# Side-chain substitutions in a minibinder against HyCI

The target was the bacterial hydrogenase 3 maturation endopeptidase HyCI.

Target sequence: MRPLIKDLFEPVPGGVTLVITVGNGLRSDDGAGPYIAAKAAEPHPGVALLDAGDKPENVLDKAVSFKPARTIIIDAADFGGQPGDIRLLPEDAIPSNTLTTHTFPLPVVAKMIAEDTGSEIFFIGIQPKSMAFGEGLSDEVRAAADLIVQYISA

Starting binder: MTLEEKAELFRKEVREKRKAGKLPKKEIKKRARKAVREMRFAESEEERKLYIAYIEILLDELR

Computed backbone of the complex, before any changes:
């Protein structure tokens, strides 16, 4: 049975839930991750938040230092949904743009965290409306991001 | 040498060291994380892609 997305943000007994947000604030709805990180100023106790921006490899050492029991990686992802849809994604559904762009592969970051900490890994995608150059979230994606901020802060 | 040729040579070397007991999982993890840190200073996209290929090869041995 797949967990409800909101349940992933609940405290893990004896452990830390680490949320890693990924994205680029200069690419419209790809800024959802940075937006979430900026808005979730007071995570619920037992939840830690790392803003990786568009370089998730740069937070790897810090992520491992939390020794998380659960790691949730949040990024904009095109899974064929409606703009603003939020979905728990299997690892093989994460777009692999890592060998062709400046973005490091999220599955590799996830595997390194899991191997070093034993953490469970979850990928949450937010369906973008636009990834065009420019700042600002669409209304649909902003609403999705605000919901995730509530889950982190609850 | 091409990126694919360099990656294949590295893969063979890693497999041989694993079979010989010269590359325990702890060392693989250490080398993968070191490669991530060094990649931050890569001077070209080709060098960056090579680091990523090496990291993936190392992590494949942890399956």
């Amino acid at each position: 049975m797949r967990p409800l997305i909101k349940d992933l943000f609940e405290p893990v007994p004896g452990g830390v839930t680490l949320v890693i947000t990924v994205g680029n604030g200069l690419r419209s709805d790809d800024g959802a991750g940075p937006y979430i990180a900026a808005k979730a100023a007071e995570p619920h106790p037992g939840v830690a938040l790392l803003d990786a921006g568009d370089k998730p490899e740069n937070v790897l050492d810090k992520a491992v230092s939390f020794k998380p029991a659960r790691t949730i990686i949040i990024d904009a992802a095109d899974f064929g949904g409606q703009p603003g849809d939020i979905r728990l994604l299997p690892e093989d559904a994460i777009p692999s743009n890592t060998l062709t762009t400046h973005t490091f592969p999220l599955p590799v970051v996830a595997k390194m965290i899991a191997e070093d900490t034993g953490s469970e890994i979850f990928f949450i995608g937010i369906q973008p409306k636009s990834m065009a150059f420019g700042e600002g979230l669409s209304d649909e994606v902003r609403a999705a991001a605000d919901l995730i901020v509530q889950y982190i802060s609850a | 040498m091409t990126l694919e040729e360099k990656a294949e040579l590295f893969r063979k070397e890693v497999r041989e060291k694993r079979k010989a007991g010269k590359l325990p999982k702890k060392e693989i993890k250490k080398r993968a994380r070191k490669a991530v840190r060094e990649m931050r200073f890569a001077e070209s996209e080709e060098e960056r892609k090579l680091y990523i290929a090496y990291i993936e090869i190392l992590l494949d041995e942890l399956r």

All structures and outcomes described here came from computational prediction, and no affinity was measured.

## The hydrophobic patch around target Phe104 and Met112

Round 1 introduced Ile55Leu/Leu59Phe into the binder's third helix, where Ile55 had rested on target Phe104 and Leu59 on target Lys111 and Met112. Predicted affinity fell, and the starting design remained the current lead. The variant could not be placed reliably on the target, so no contacts were available to explain the decline.

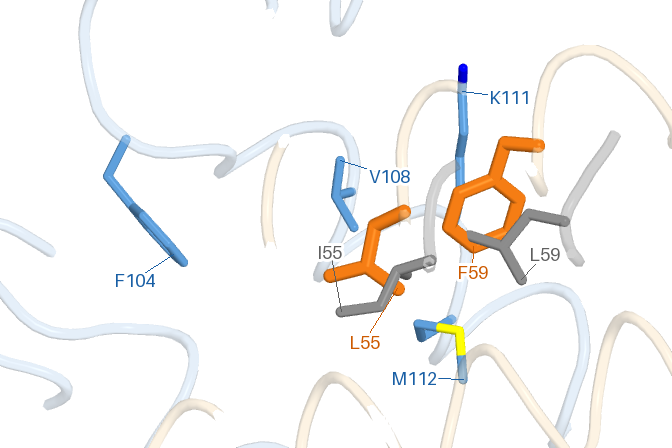
Ile55Leu/Leu59Phe near target Phe104, Lys111 and Met112, with old side chains in gray, new ones in orange and target residues in blue. Throughout, dashed lines are the polar contacts of just the one model drawn; the text goes by what most predictions agree on, which may be fewer bonds.

In round 2, Met39Tyr/Glu45Asp replaced a second-helix methionine lying against target Glu57 and Phe104, and a third-helix glutamate hydrogen-bonded to target His102. The pair was predicted to improve binding and was carried forward. Tyr39 kept both partners, whereas Asp45 had no lasting contact, and binder Val36, Arg37 and Arg48 lost interactions with target Glu57 or Asp61. An aromatic ring beside Phe104 may have outweighed these losses, although neither substitution was tested alone.

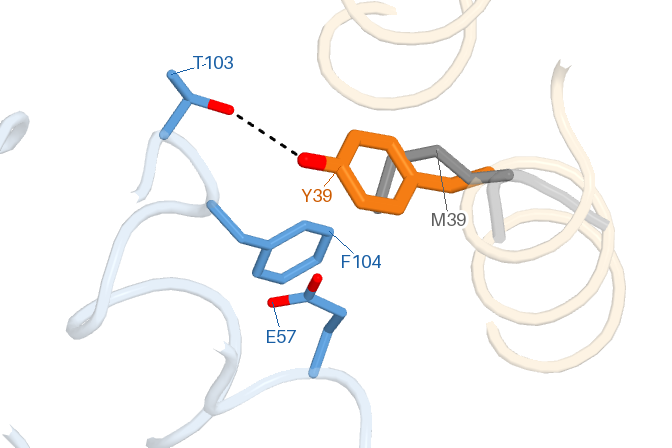
Met39Tyr beside target Glu57, Thr103 and Phe104.

Round 3 tested Val36Leu/Arg63Asp. In the second helix, Val36 had touched target Leu60 and Met112, while the C-terminal Arg63 had no consistent partner. Predicted affinity rose, making this variant the current lead. Leu36 lay against target Glu57 and Phe104, Asp63 formed a salt bridge with target Lys111, and binder Arg40 gained a hydrogen bond to the Glu57 backbone. Both the longer reach of leucine and the newly complementary charge could have contributed.

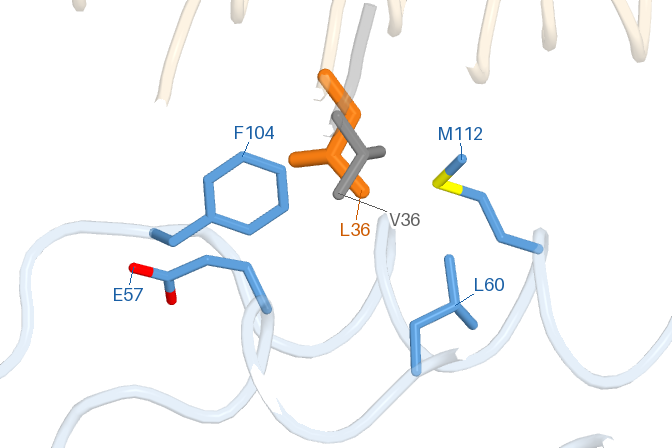
Val36Leu among target Glu57, Leu60, Phe104 and Met112.

Tyr39Val/Asp63Trp, in round 4, exchanged the ring beside target Glu57 and Phe104 and the carboxylate paired with target Lys111. The result was a much poorer predicted binder and was discarded. Val39 reached only Phe104, and Trp63 leaned on target Lys111 and Glu115 without a salt bridge. Reduced coverage at one site and lost charge pairing at the other were both plausible causes.

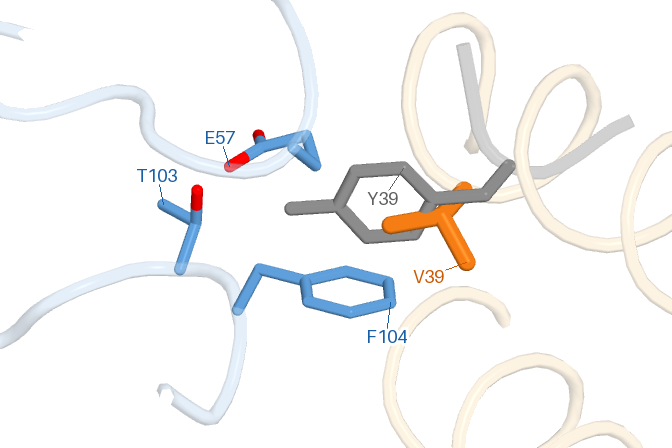
Tyr39Val next to target Glu57, Thr103 and Phe104.

## The charged residues bordering the patch

Round 5 combined Leu59Tyr/Asp63Lys, altering the leucine against target Lys111 and Met112 and the aspartate that bridged to Lys111. Predicted affinity decreased, and neither substitution was kept. Tyr59 added a contact with target Glu115, and binder Lys25 and Lys29 gained salt bridges to target Glu115 and Asp116, respectively, but Lys63 only grazed Lys111. Placing a positive charge near that lysine, or a bulkier group at position 59, may have cost more than the added contacts returned.

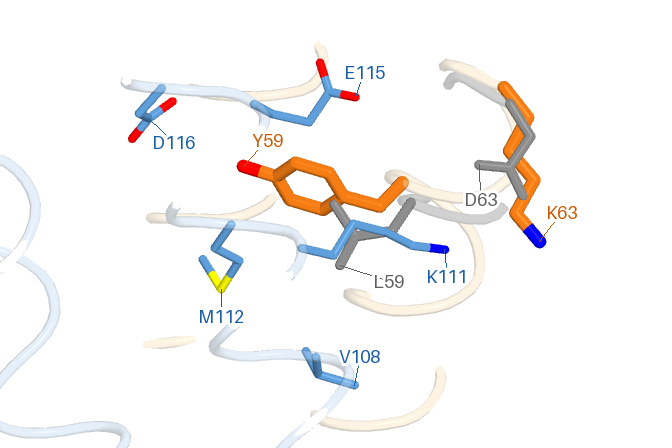
Leu59Tyr/Asp63Lys with target Lys111, Met112, Glu115 and Asp116.

Two arginines of the second helix changed in round 6, through Arg33Met/Arg40Gln. Arg33 had touched target Leu60 and formed salt bridges with target Asp61 and Asp116, while Arg40 had bonded to the backbone of target Glu57. The change was predicted to impair binding and was dropped. Met33 settled against target Leu60 and Met112, and Gln40 hydrogen-bonded to target Asn58. Methionine offered neither aspartate a polar partner, which may account for the decline.

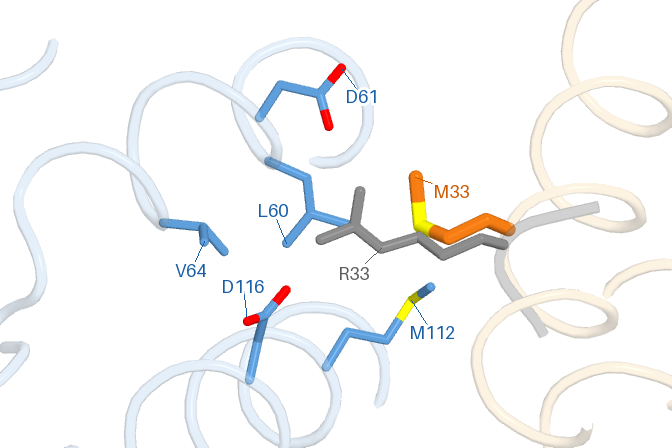
Arg33Met facing target Leu60, Asp61, Met112 and Asp116.

## The target's Phe104 loop and neighboring helices

Round 7 made the third-helix substitutions Ile52Trp/Leu62Val. Ile52 had sat against target Phe104 and Pro105, and Leu62 against target Glu115. Predicted affinity fell sharply, leaving the current lead in place. No dependable bound arrangement emerged, so it could only be conjectured that tryptophan crowded the loop or that valine was too short to reach Glu115.

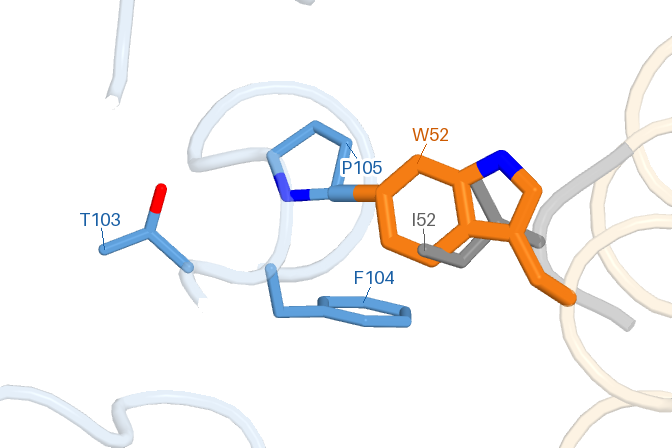
Ile52Trp at target Thr103, Phe104 and Pro105.

In round 8, Arg33Val/Leu36Val put valines in place of the arginine spanning target Leu60, Asp61 and Asp116 and the leucine touching target Glu57 and Phe104. This was predicted to destabilize the complex greatly and was rejected. The variant's position on the target was uncertain. Valine is short, cannot hydrogen-bond through its side chain and favors helices less than either original residue, any of which might have mattered.

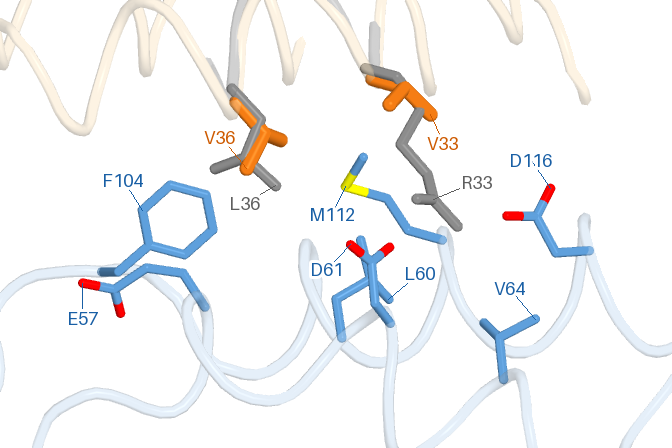
Arg33Val/Leu36Val overlaid on the current lead's pose, near target Glu57, Asp61, Phe104 and Asp116.

Lys29Ala/Leu36His followed in round 9. From the second helix, Lys29 had engaged target Glu115 through packing, a salt bridge and a hydrogen bond to its backbone; Leu36 had contacted target Glu57 and Phe104. Predicted affinity decreased steeply, and the pair was set aside. Although the new contacts could not be established, alanine could not have supplied the lysine's polar bonds, and histidine may have been too polar beside Phe104.

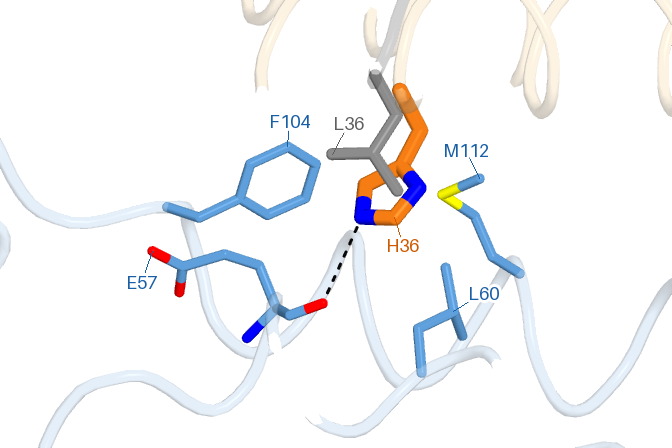
Leu36His amid target Glu57, Leu60, Phe104 and Met112.

Round 10 applied Arg40Gln/Phe41Gln to the second helix, where Arg40 had bonded to the backbone of target Glu57 and Phe41 had made no persistent target contact. The variant was a better predicted binder and became the current lead. Gln40 hydrogen-bonded to target Asn58, while Gln41 found no regular partner. The new bond, or removal of an unengaged hydrophobic ring, may have helped. Since Arg40Gln had also appeared in round 6, Arg33Met became the likelier cause of that earlier decline.

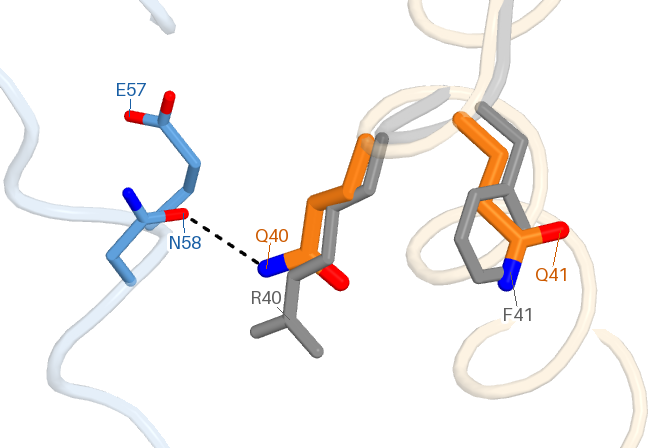
Arg40Gln/Phe41Gln near target Glu57 and Asn58.

In round 11, Gln40Asn/Ile52Met shortened the amide bonded to target Asn58 and replaced the isoleucine on target Phe104 and Pro105. These substitutions were predicted to impair binding severely and were not retained. Asn40 merely brushed target Glu57 and Asn58, apparently too short to keep the hydrogen bond. Met52 kept both loop contacts, though its greater flexibility may have carried a cost as well.

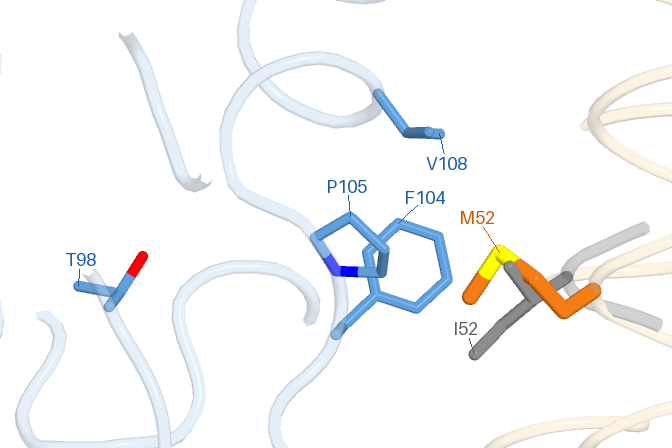
Ile52Met with target Thr98, Phe104, Pro105 and Val108.

Round 12 examined Ile52Ala/Ile55Leu. Both isoleucines had lain against target Phe104, and Ile52 also against target Pro105. Predicted affinity fell by a wide margin, so the current lead stood. Modelling gave no trustworthy complex to inspect. Alanine presumably covered less of the loop, but Ile55Leu had now featured in two poorer predicted binders, so branching at position 55 may also have mattered.

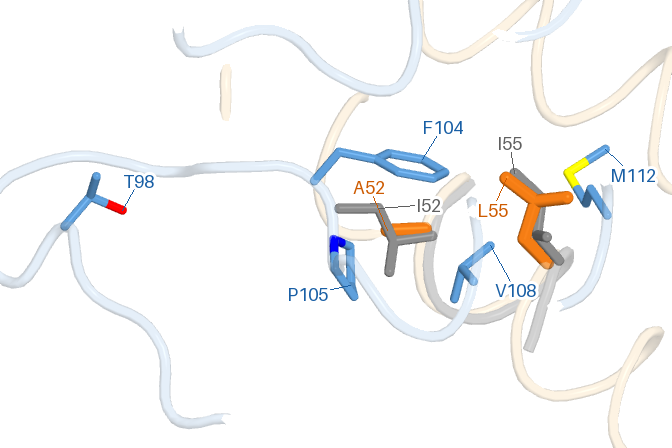
Ile52Ala/Ile55Leu beside target Phe104, Pro105 and Val108.

Round 13 brought Leu36Ile/Glu56Ser. In the current lead, Leu36 touched target Glu57, Phe104 and Met112, and the third-helix Glu56 rested on target Val108. The pair was predicted to destabilize the complex and was not adopted. Ile36 kept the same partners, but Ser56 scarcely reached Val108. Binder Lys29, Ala32 and Gln40 gained contacts with target Asp116, Met112 and Glu57, respectively. These apparently did not offset looser packing at Val108 or the altered branching at position 36.

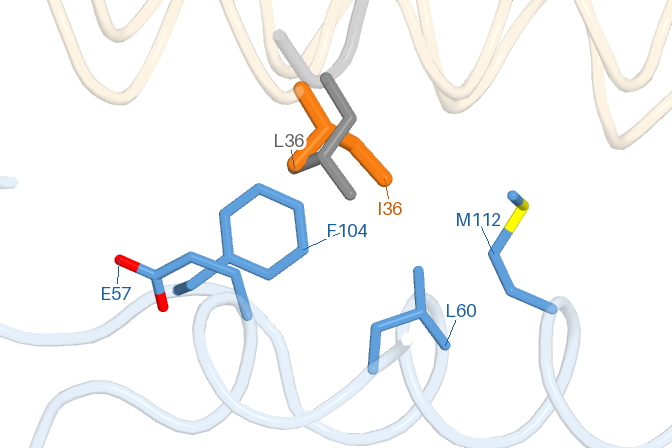
Leu36Ile among target Glu57, Leu60, Phe104 and Met112.

In round 14, Leu36Phe/Ile52Met changed the same leucine together with the isoleucine on target Phe104 and Pro105. A far poorer predicted binder resulted, and the current lead was unchanged. Phe36 added target Leu60 to the leucine's partners, Met52 still met the loop, and binder Arg37 formed a salt bridge with target Asp61. However, binder Gln40 lost its bond to target Asn58. Round 11 had shared both this loss and Met52, so either could have been responsible, as could the ring's bulk.

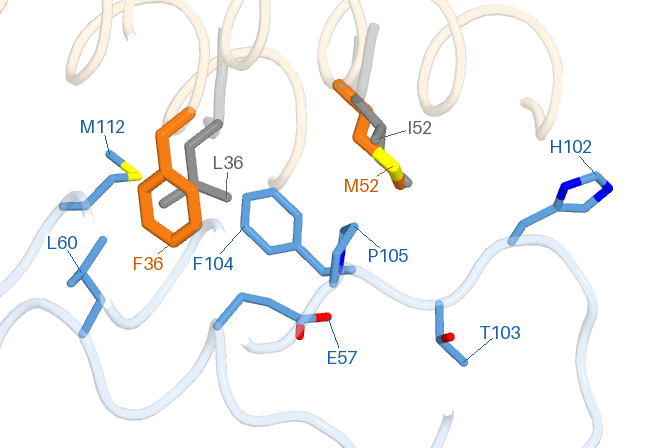
Leu36Phe/Ile52Met near target Glu57, Leu60, Phe104 and Pro105.

## The target helix bearing Met112, Glu115 and Asp116

Round 15 tested Lys29Leu/Arg33Tyr. Lys29 had bonded to both the side chain and backbone of target Glu115, while Arg33 had touched target Leu60 and Met112 and bridged to target Asp61 and Asp116. Predicted affinity increased, and both substitutions entered the current lead. Tyr33 lay against Met112 and hydrogen-bonded to Asp116. Leu29 packed against Glu115, and binder Lys25 took over the backbone bond, although binder Leu36 lost contact with Met112. Tyrosine may have suited this site by combining a hydrophobic surface with a polar tip, which methionine and valine lacked.

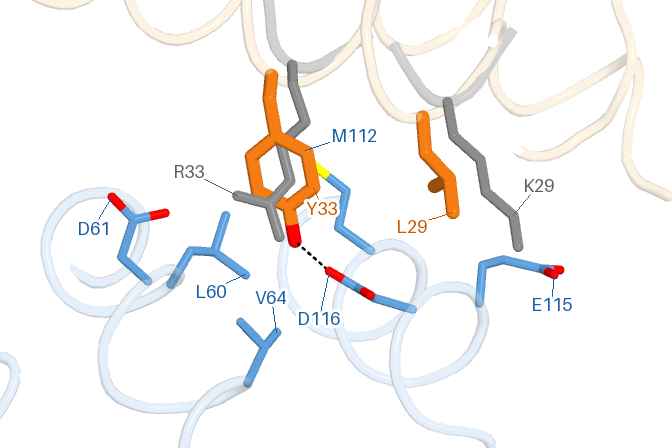
Lys29Leu/Arg33Tyr facing target Asp61, Met112, Glu115 and Asp116.

Ala32Val/Leu59Arg, in round 16, enlarged a second-helix alanine that only skimmed target Met112 and replaced the leucine on target Lys111 and Met112. Predicted affinity fell markedly, and the variant was abandoned. Its binding geometry remained unresolved. Arginine might have been repelled by Lys111, or valine might have crowded Met112.

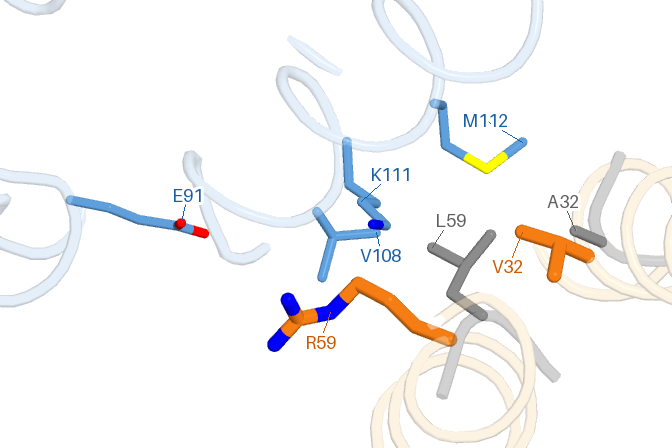
Ala32Val/Leu59Arg beside target Val108, Lys111 and Met112.

In round 17, Leu29Lys/Tyr39Met restored two starting residues, replacing the leucine on target Glu115 and the tyrosine on target Glu57 and Phe104. The reversal was predicted to impair binding strongly and was not kept. Lys29 regained its bond to the Glu115 backbone, while binder Lys25 lost that bond and its packing there. Met39 touched the same residues as tyrosine had. The contacts did not readily explain so large an effect, but the result agreed with round 2 in suggesting a preference for a ring at position 39.

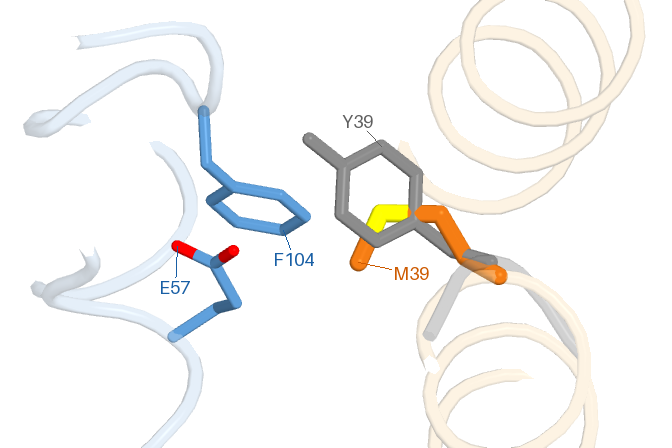
Tyr39Met next to target Glu57 and Phe104.

## The interface as a whole

The best design overall came from round 15 and was a far better predicted binder than the starting sequence. It carried Lys29Leu/Arg33Tyr/Val36Leu/Met39Tyr/Arg40Gln/Phe41Gln/Glu45Asp/Arg63Asp.

Final binder: MTLEEKAELFRKEVREKRKAGKLPKKEILKRAYKALREYQQAESDEERKLYIAYIEILLDELD

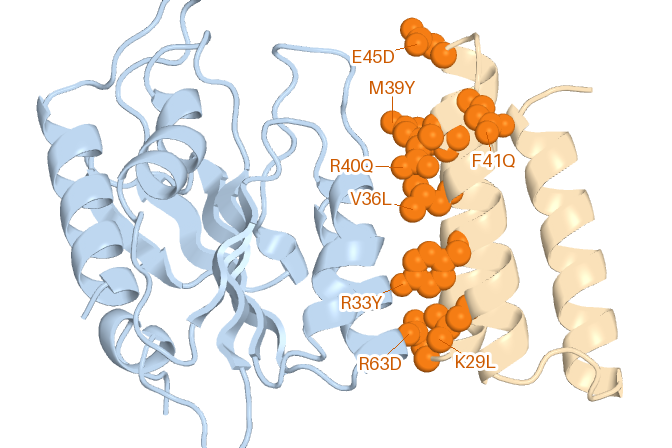
The final complex, with the target in pale blue, the binder in pale orange and side chains differing from the start as orange spheres.

The predictions favored a closely fitted hydrophobic center. Binder Leu36, Tyr39, Ile52 and Ile55 gathered around target Phe104, while binder Glu56 reached target Val108 and binder Leu59 covered target Lys111 and Met112. Medium-sized aliphatic side chains were preferred at positions 36, 52, 55 and 59, and an aromatic one at 39.

Around that center, the predictions favored polar groups of suitable reach: a glutamine at binder position 40 for target Asn58, a tyrosine at 33 for target Met112 and Asp116, and an acidic residue at 63 for target Lys111, despite the nearby negative charge of target Glu115. That glutamate was itself held by binder Lys25 and flanked by binder Leu29 and Leu62.

Because substitutions came in pairs, these individual preferences remained inferences. With that caveat, the predictions argued against bulky or positive residues at position 59, short ones at 40 and 56, purely nonpolar ones at 33, and even conservative replacements of Leu36, Ile52 or Ile55. Additional contacts alone did not ensure higher predicted affinity.